# Minibinder design against a Flexivirga barstar domain protein

The target is a barstar (barnase inhibitor) domain-containing protein from Flexivirga.

Target sequence: MTTPADLIATGSSGLHPTEDLAGARAAGAGAGWRVVELDTSAGHDKPYFLDVCRAAFDLPDWFGANWDALADSLSDVASSPGTLVLWRGAGGLEPTVRETAAEIFAERADRTGGAIGPFLVLVGGTEDAGRTMNDL

Starting binder: SRPLREAIEYARRLREALEEGREELEGEPVAEITRILRKGGYKELYKRWNPINDRRQDGVPAEELIREIDELIRALEEEQQ

Predicted starting complex, target first:
């Protein structure tokens, strides 16, 4: 099983399951990656999710709270050597919210080249990760 | 300005897609208007645009959206002045 440390060391992008978000956090910080804590465990709907994203990704007050605005805003969420998103609580979200979020993160992670760096999303919990991976 | 000209072009394409009921042609114009207005720093226009897209996603009738898009196009054209 590929560990969070292995994914970070190889500069991997995309969504991957993990049962060790704490270890992932330590590995990302130790490698100098931007670590984004995305905790969606306190709610379930689209407005809730987008507000959590606004805070987690440091988006401005005037961030448009819709899916197209999130997808566009993530184009500026980048770091050298990489960006690590630690996603907790994905399983509690409405299925369409989780599905759309996963698609947007996957699309952002598919961006390559230049100084943008890897965009790695680690989904905590085996059941939550399974639901999120199926949404792709 | 070139960014505003592009935004107007995409807004017209979105308008046409709505008139024709061609939902599959909406996505690219929507994404490009969003990107252009944000990246270009057109904060007021961006704030006007986002509710229109929200209502589009909520299934507001095409006739209402078309009127709102025409208003947006006029605002974009005024900003070019």
């Amino acid at each position: 099983m590929t560990t969070p440390a292995d994914l970070i060391a190889t500069g991997s992008s995309g969504l991957h399951p993990t049962e060790d978000l704490a270890g992932a956090r330590a590995a990302g910080a130790g490698a100098g990656w931007r670590v984004v804590e995305l905790d969606t465990s306190a709610g379930h709907d689209k407005p809730y999710f987008l507000d959590v994203c606004r805070a987690a990704f440091d988006l401005p007050d005037w961030f448009g709270a819709n899916w197209d605005a999130l997808a566009d805003s993530l184009s500026d969420v980048a770091s050298s050597p990489g960006t690590l998103v630690l996603w907790r609580g994905a399983g509690g979200l409405e299925p369409t919210v989780r599905e759309t979020a996963a698609e947007i993160f996957a699309e952002r992670a598919d961006r390559t080249g230049g100084a943008i760096g890897p965009f790695l999303v680690l989904v905590g919990g085996t059941e939550d990760a399974g639901r999120t991976m199926n949404d792709l | 300005s070139r960014p505003l000209r592009e935004a107007i072009e995409y807004a017209r394409r979105l308008r046409e897609a709505l008139e024709e009921g061609r939902e599959e042609l909406e996505g690219e114009p929507v994404a490009e208007i969003t990107r252009i207005l944000r990246k270009g720093g057109y904060k007021e226009l961006y704030k006007r645009w986002n509710p229109i897209n929200d209502r589009r996603q909520d299934g507001v009738p095409a006739e209402e959206l078309i009127r709102e898009i025409d208003e947006l196009i006029r605002a974009l054209e005024e900003e070019q002045q």

Every structure and binding outcome here was computed rather than measured.

## Around the target's Asp72 and Trp62

The first variant made the substitution Thr34→Ile in the binder's helix 2, where threonine had rested against the target's Asp72. The prediction was a large loss for binding, and the starting design stayed. No reliable pose emerged, though a larger, nonpolar side chain may be a poor neighbor for a carboxylate.

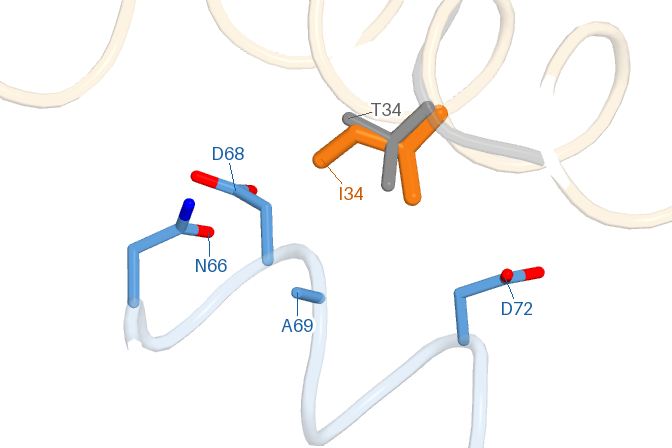
Thr34→Ile, overlaid on the earlier pose near Asp68 and Asp72, with the old side chain gray, the new one orange and target residues blue. The close-ups each come from a single predicted structure, whose polar contacts are dashed; the discussion ignores those that don't recur across predictions.

Asn50→His, in helix 3, replaced a residue that lay against the target's Gly64 and hydrogen-bonded to its Asn66. With it, the binder was expected to fall far short of the starting design, and it was dropped. Histidine kept both contacts and added the target's Ala69, so the contacts do not explain the loss.

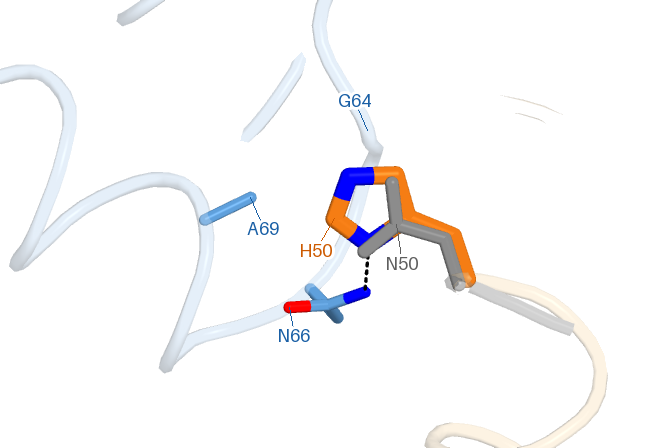
Asn50→His beside the target's Gly64, Asn66 and Ala69.

Lys43→Ala shortened a helix 3 side chain that had leaned on the target's Trp62. This variant was predicted to bind much less tightly and was set aside. Alanine made no lasting contact, although the binder's Lys47 now met the ring. The tryptophan probably needs a longer side chain at position 43 to cover it.

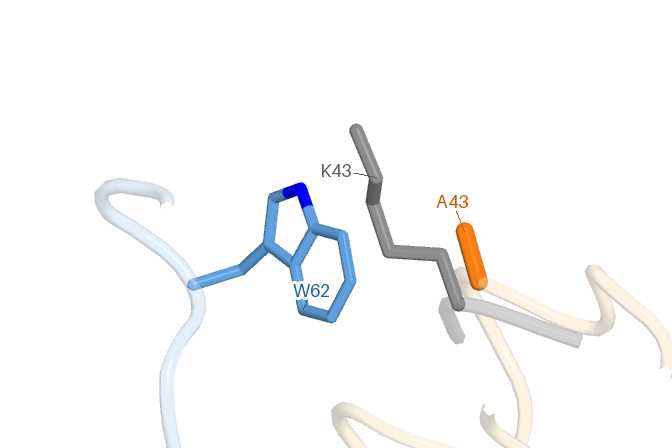
Lys43→Ala beside the target's Trp62.

Ala31→Met and Thr34→Ile came together in helix 2. Alanine had made no stable contact, while threonine had touched the target's Asp72. Grafting the pair onto the starting design greatly loosened its modelled grip, and the variant was discarded. Both new residues pressed on the target's Asp68 and Asp72, and the binder's Val30 lost Asp68. Covering acidic groups with nonpolar side chains may cost them water without supplying a replacement partner.

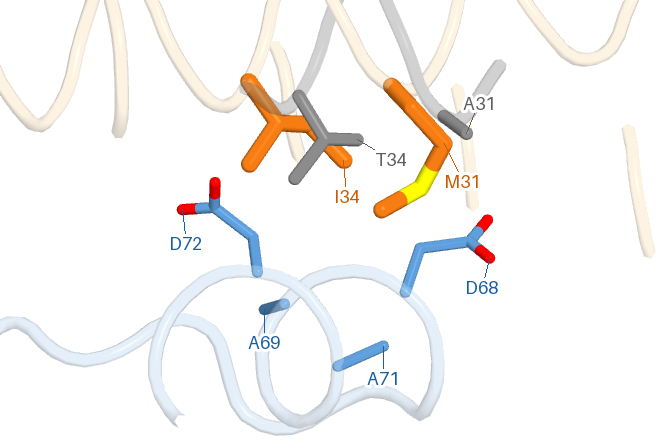
Ala31→Met and Thr34→Ile near the target's Asp68 and Asp72.

## Lys46 and the surfaces facing the binder's helices

Lys47→Val and Gln57→Glu both lay in helix 3. Lysine had only grazed the target's Trp62, and glutamine had hydrogen-bonded to its Lys46 and Asp68. According to the model, the pair increased binding, and this became the best design so far.

Val47 remained peripheral. Glu57 formed a salt bridge with the target's Lys46, lay against Asn66 and Trp67, and hydrogen-bonded to the backbone of Trp67 and Asp68. The binder's Asp58 also paired with Lys46. A carboxylate can accept backbone hydrogen bonds while balancing a lysine, which plausibly outweighed the like charge of nearby Asp68, though neither substitution was tried alone.

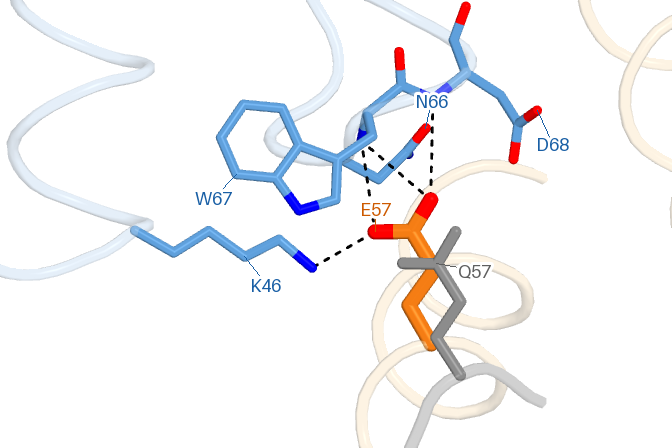
Gln57→Glu among the target's Lys46, Asn66, Trp67 and Asp68.

Arg35→Lys and Arg38→Phe altered helix 2. Arg35 had scarcely reached the target's Asp72, whereas Arg38 lay against it, hydrogen-bonded to its backbone and formed salt bridges with both Asp72 and Asp76. The pair sharply weakened predicted binding and was not kept. No dependable pose remained. Phenylalanine can supply neither the charge nor the hydrogen bond, making it the likelier cause.

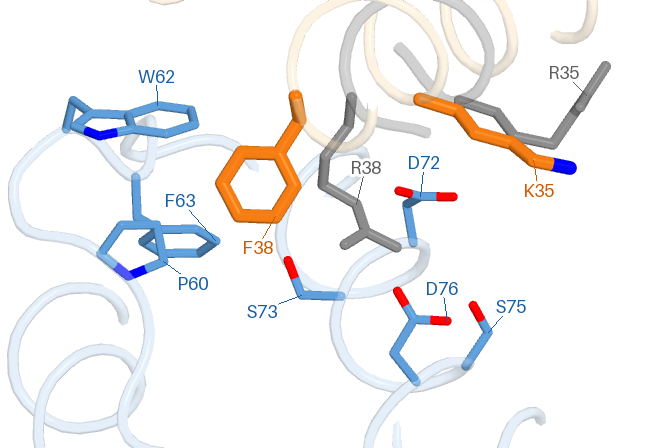
Arg35→Lys and Arg38→Phe near the target's Trp62, Asp72 and Asp76.

Ala31→Met returned with Lys43→Arg. Alanine had brushed the target's Asp68, and lysine had rested on its Trp62. The model counted this as a gain for binding, and both were carried forward. The contacts were essentially unchanged and leave the gain unexplained. Arginine's flat, charged end may suit an aromatic ring, but methionine could also have contributed.

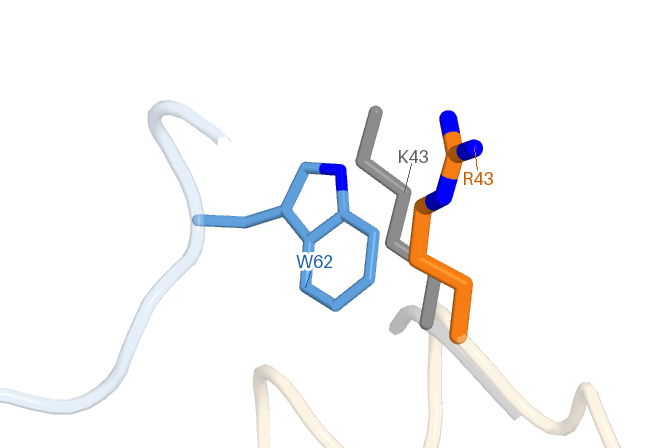
Lys43→Arg beside the target's Trp62.

Arg48→Leu changed a helix 3 residue with no persistent target contact. With leucine included, the binder was expected to underperform the best design so far, so arginine stayed. Leucine did not engage the target either. The contacts offer no explanation, although less positive charge facing an acidic target is one possibility.

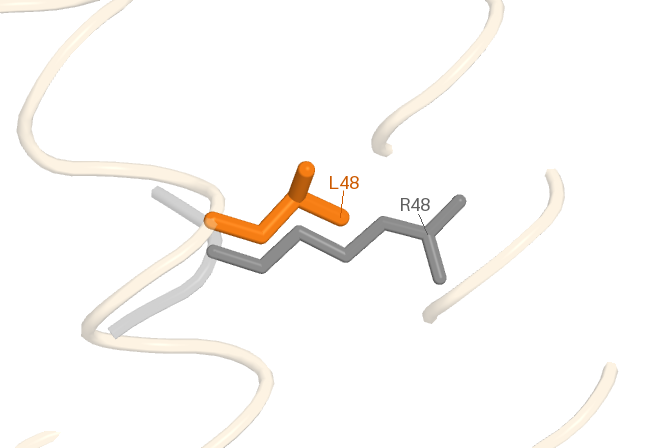
Arg48→Leu, with no target residue close enough to be drawn.

## The acidic helix from Asp68 to Asp76

Arg38→Ala was combined with Asp58→Asn. Arginine had engaged the target's Asp72, Ser75 and Asp76, and aspartate had formed a salt bridge with its Lys46. The variant was predicted to bind far less tightly and was dropped. Both new residues made only glancing contacts. The binder's Lys39 picked up Asp72, but apparently could not make up for charge pairs lost at both ends of the interface.

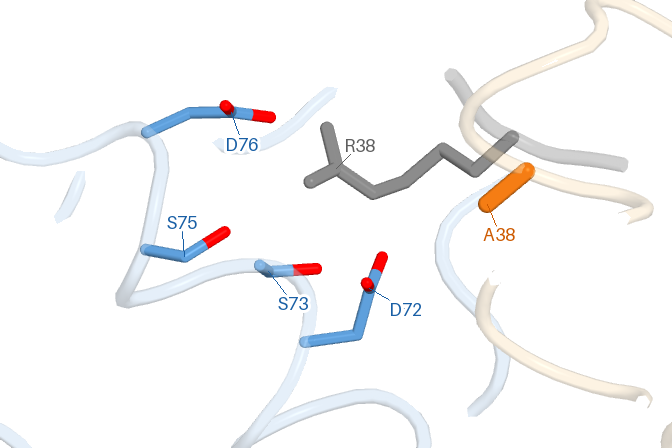
Arg38→Ala near the target's Asp72, Ser75 and Asp76.

Thr34→Ile was then tried alone on the best design so far, in which threonine touched the target's Asp68 and Asp72 and hydrogen-bonded to Asp68. Adding it greatly loosened the predicted grip, and threonine was retained. Isoleucine touched both aspartates without the hydrogen bond, and the binder's Asn53 lost the target's Asn66. Since isoleucine also hurt the starting design, which lacked that hydrogen bond, its bulk and nonpolar character probably mattered too.

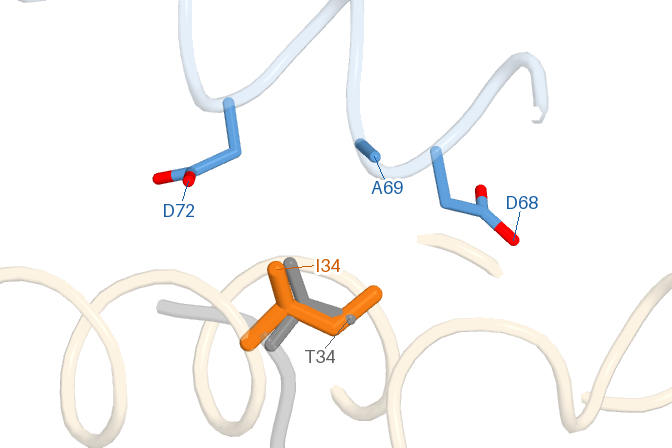
Thr34→Ile near the target's Asp68, Ala69 and Asp72.

The next variant paired Thr34→Ile with Asp54→Ser. Threonine had held the same two aspartates, and Asp54, in helix 3, had hydrogen-bonded to the target's Asn66. According to the model, binding decreased steeply, and the pair was rejected. No trustworthy pose was found. Isoleucine had done comparable damage alone, so this said little about serine.

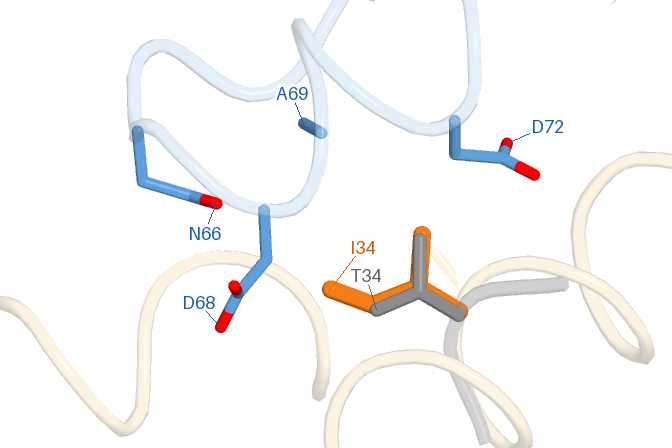
Thr34→Ile near the target's Asn66, Asp68 and Asp72.

Val30→Ser and Asn53→Thr came from opposite helices. Valine had rested on the target's Asp68, and asparagine had hydrogen-bonded to its Asn66 and Asp68. Together they greatly weakened predicted binding and were discarded. Ser30 gained a hydrogen bond to Asp68, but Thr53 hardly reached it. The binder's Thr34 lost its Asp68 hydrogen bond, and its Arg35 approached the target's like-charged Arg111. One new bond apparently did not repay these disruptions.

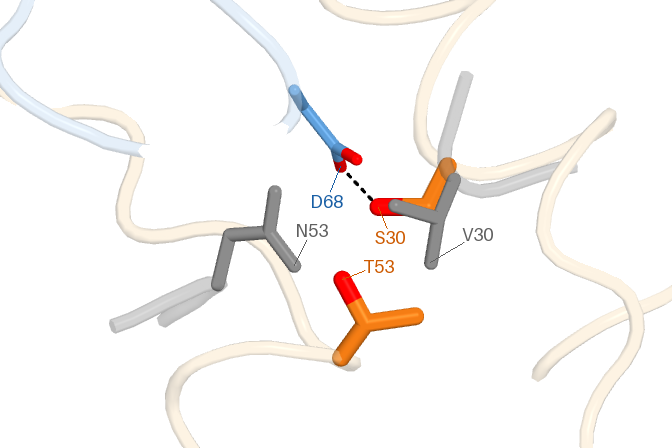
Val30→Ser and Asn53→Thr near the target's Asp68, with the old binder overlaid on the new pose.

Arg38→Ile and Lys39→Arg changed neighbors in helix 2. Arginine had bridged the target's Asp72 and Asp76, and lysine had bonded to its Ser75 and Asp76. The prediction was a heavy loss for binding, and neither was kept. The pose was too uncertain to read, but an arginine one position along seemed unable to stand in for Arg38.

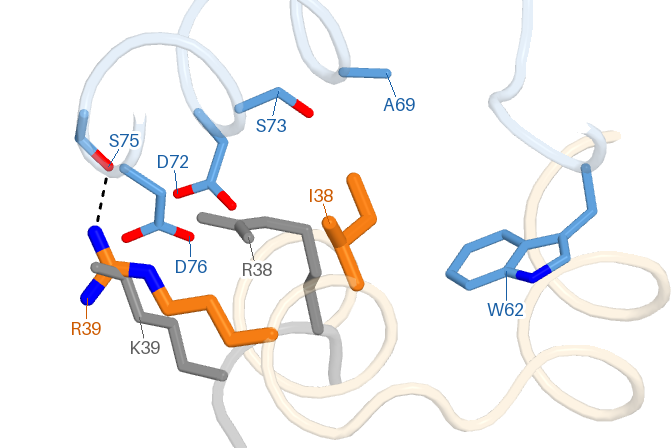
Arg38→Ile and Lys39→Arg near the target's Asp72, Ser75 and Asp76.

Arg38→Gln came with Asp54→Tyr, replacing the same bridging arginine and the partner of the target's Asn66. With both included, the binder was expected to trail the best design so far by a wide margin, and they were dropped. Again there was no reliable pose. Glutamine can hydrogen-bond but cannot form salt bridges, and tyrosine may have crowded the target's loop; the two effects could not be separated.

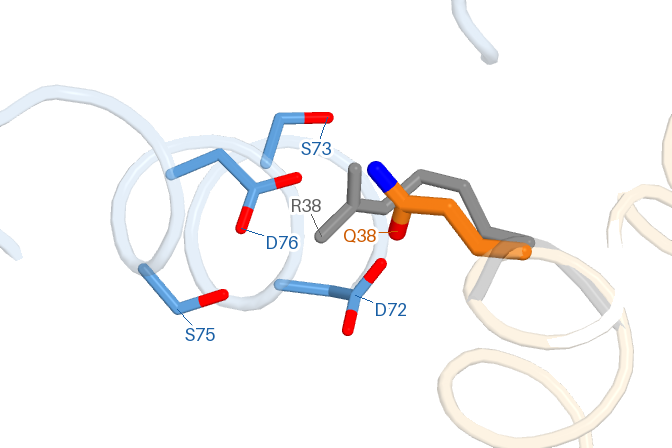
Arg38→Gln, overlaid on the earlier pose near the target's Asp72, Ser75 and Asp76.

## Lys46 and the loop from Trp62 to Asn66

Thr34→Met was paired with Glu57→Asp. Threonine had engaged the target's Asp68 and Asp72, and glutamate its Lys46, Asn66 and the Trp67–Asp68 backbone. This variant was predicted to bind much less tightly and was set aside. Methionine touched Asp68 and Ala69 without a hydrogen bond, while Asp57 made no lasting contact. Aspartate kept the charge but, one carbon shorter, probably lacked the reach.

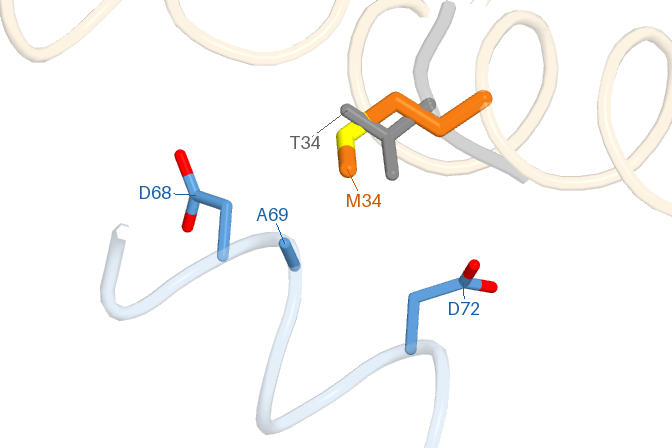
Thr34→Met near the target's Asp68, Ala69 and Asp72.

Lys39→Arg returned with Glu57→Asn. Lysine had bonded to the target's Ser75 and Asp76, and glutamate to its Lys46 and the Trp67–Asp68 backbone. Grafting these on greatly loosened the modelled grip, so neither was carried forward. Arg39 kept Ser75 but lost the Asp76 salt bridge, and the short, neutral Asn57 only skimmed the target. Either loss could have contributed.

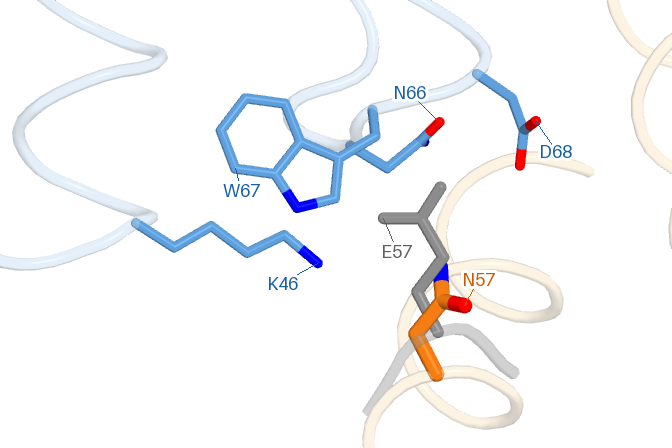
Glu57→Asn near the target's Lys46, Asn66, Trp67 and Asp68.

Arg43→Gln and Asp58→Glu replaced a residue resting on the target's Trp62 and one paired with its Lys46. According to the model, binding was about the same, and the best design so far stood. Both contacts survived. Unless the two effects cancelled, position 43 needed length more than charge, and position 58 accepted either acid.

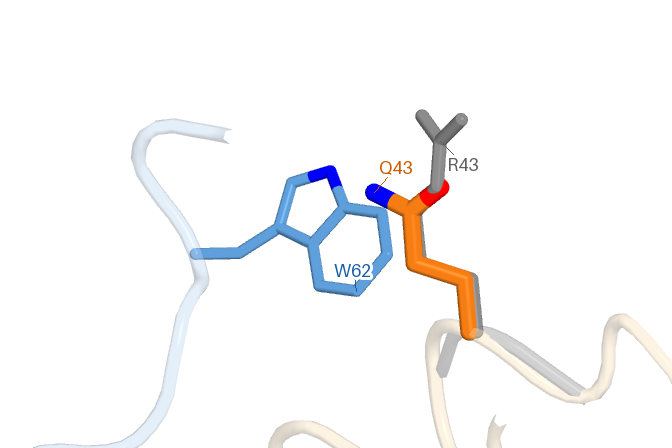
Arg43→Gln beside the target's Trp62.

Asp54→Ser, on its own, replaced the aspartate that hydrogen-bonded to the target's Asn66. It improved predicted binding and was kept. Serine preserved that bond and added one to the backbone of the target's Ala65. The backbone of the binder's Asn50 also bonded to Asn66, while its Asn53 let go of that residue. A small, neutral hydroxyl probably suits this loop better than another negative charge, and the earlier loss with this serine likely came from Ile34.

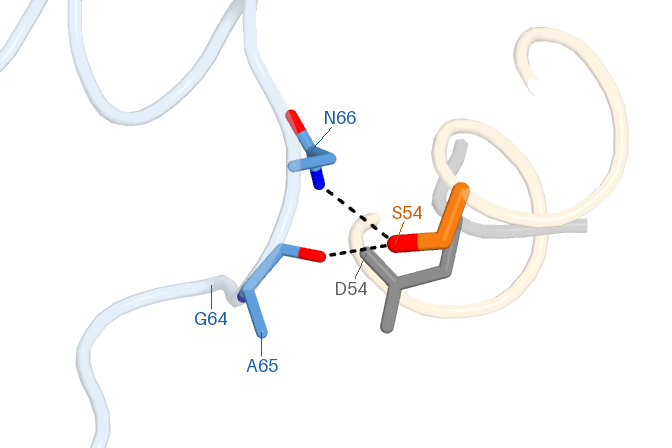
Asp54→Ser beside the target's Gly64, Ala65 and Asn66.

## The resulting interface

The best design overall carried Ala31→Met, Lys43→Arg, Lys47→Val, Asp54→Ser and Gln57→Glu. It had a confidently modelled interface and was predicted to bind far better than the starting design.

Final binder: SRPLREAIEYARRLREALEEGREELEGEPVMEITRILRKGGYRELYVRWNPINSRREDGVPAEELIREIDELIRALEEEQQ

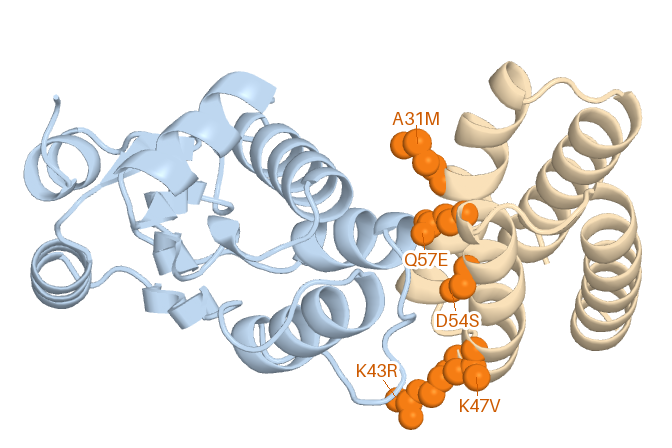
The final complex, with the target pale blue, the binder pale orange and side chains that differ from the start as orange spheres.

Against the target's acidic helix, the predictions favor Arg38 spanning Asp72 and Asp76, Lys39 beside it, and a small, polar Thr34 next to Asp68. Every variant replacing Arg38 fared much worse, although each carried a second substitution. Val30 and Asn53, changed only as a pair, are best left flanking Asp68.

Along the target's loop, they favor a long side chain at binder position 43 over Trp62, which Tyr46 also covers, asparagine at 50 against Gly64, and serine at 54 for Ala65 and Asn66. At the target's Lys46, they favor glutamate at 57, long enough to reach the nearby backbone too, with either acid at 58.

The predictions argue against larger nonpolar residues at 34, uncharged residues at 38, alanine at 43, histidine at 50 and shorter side chains at 57. They also favor keeping Arg48, even though it made no steady contact with the target.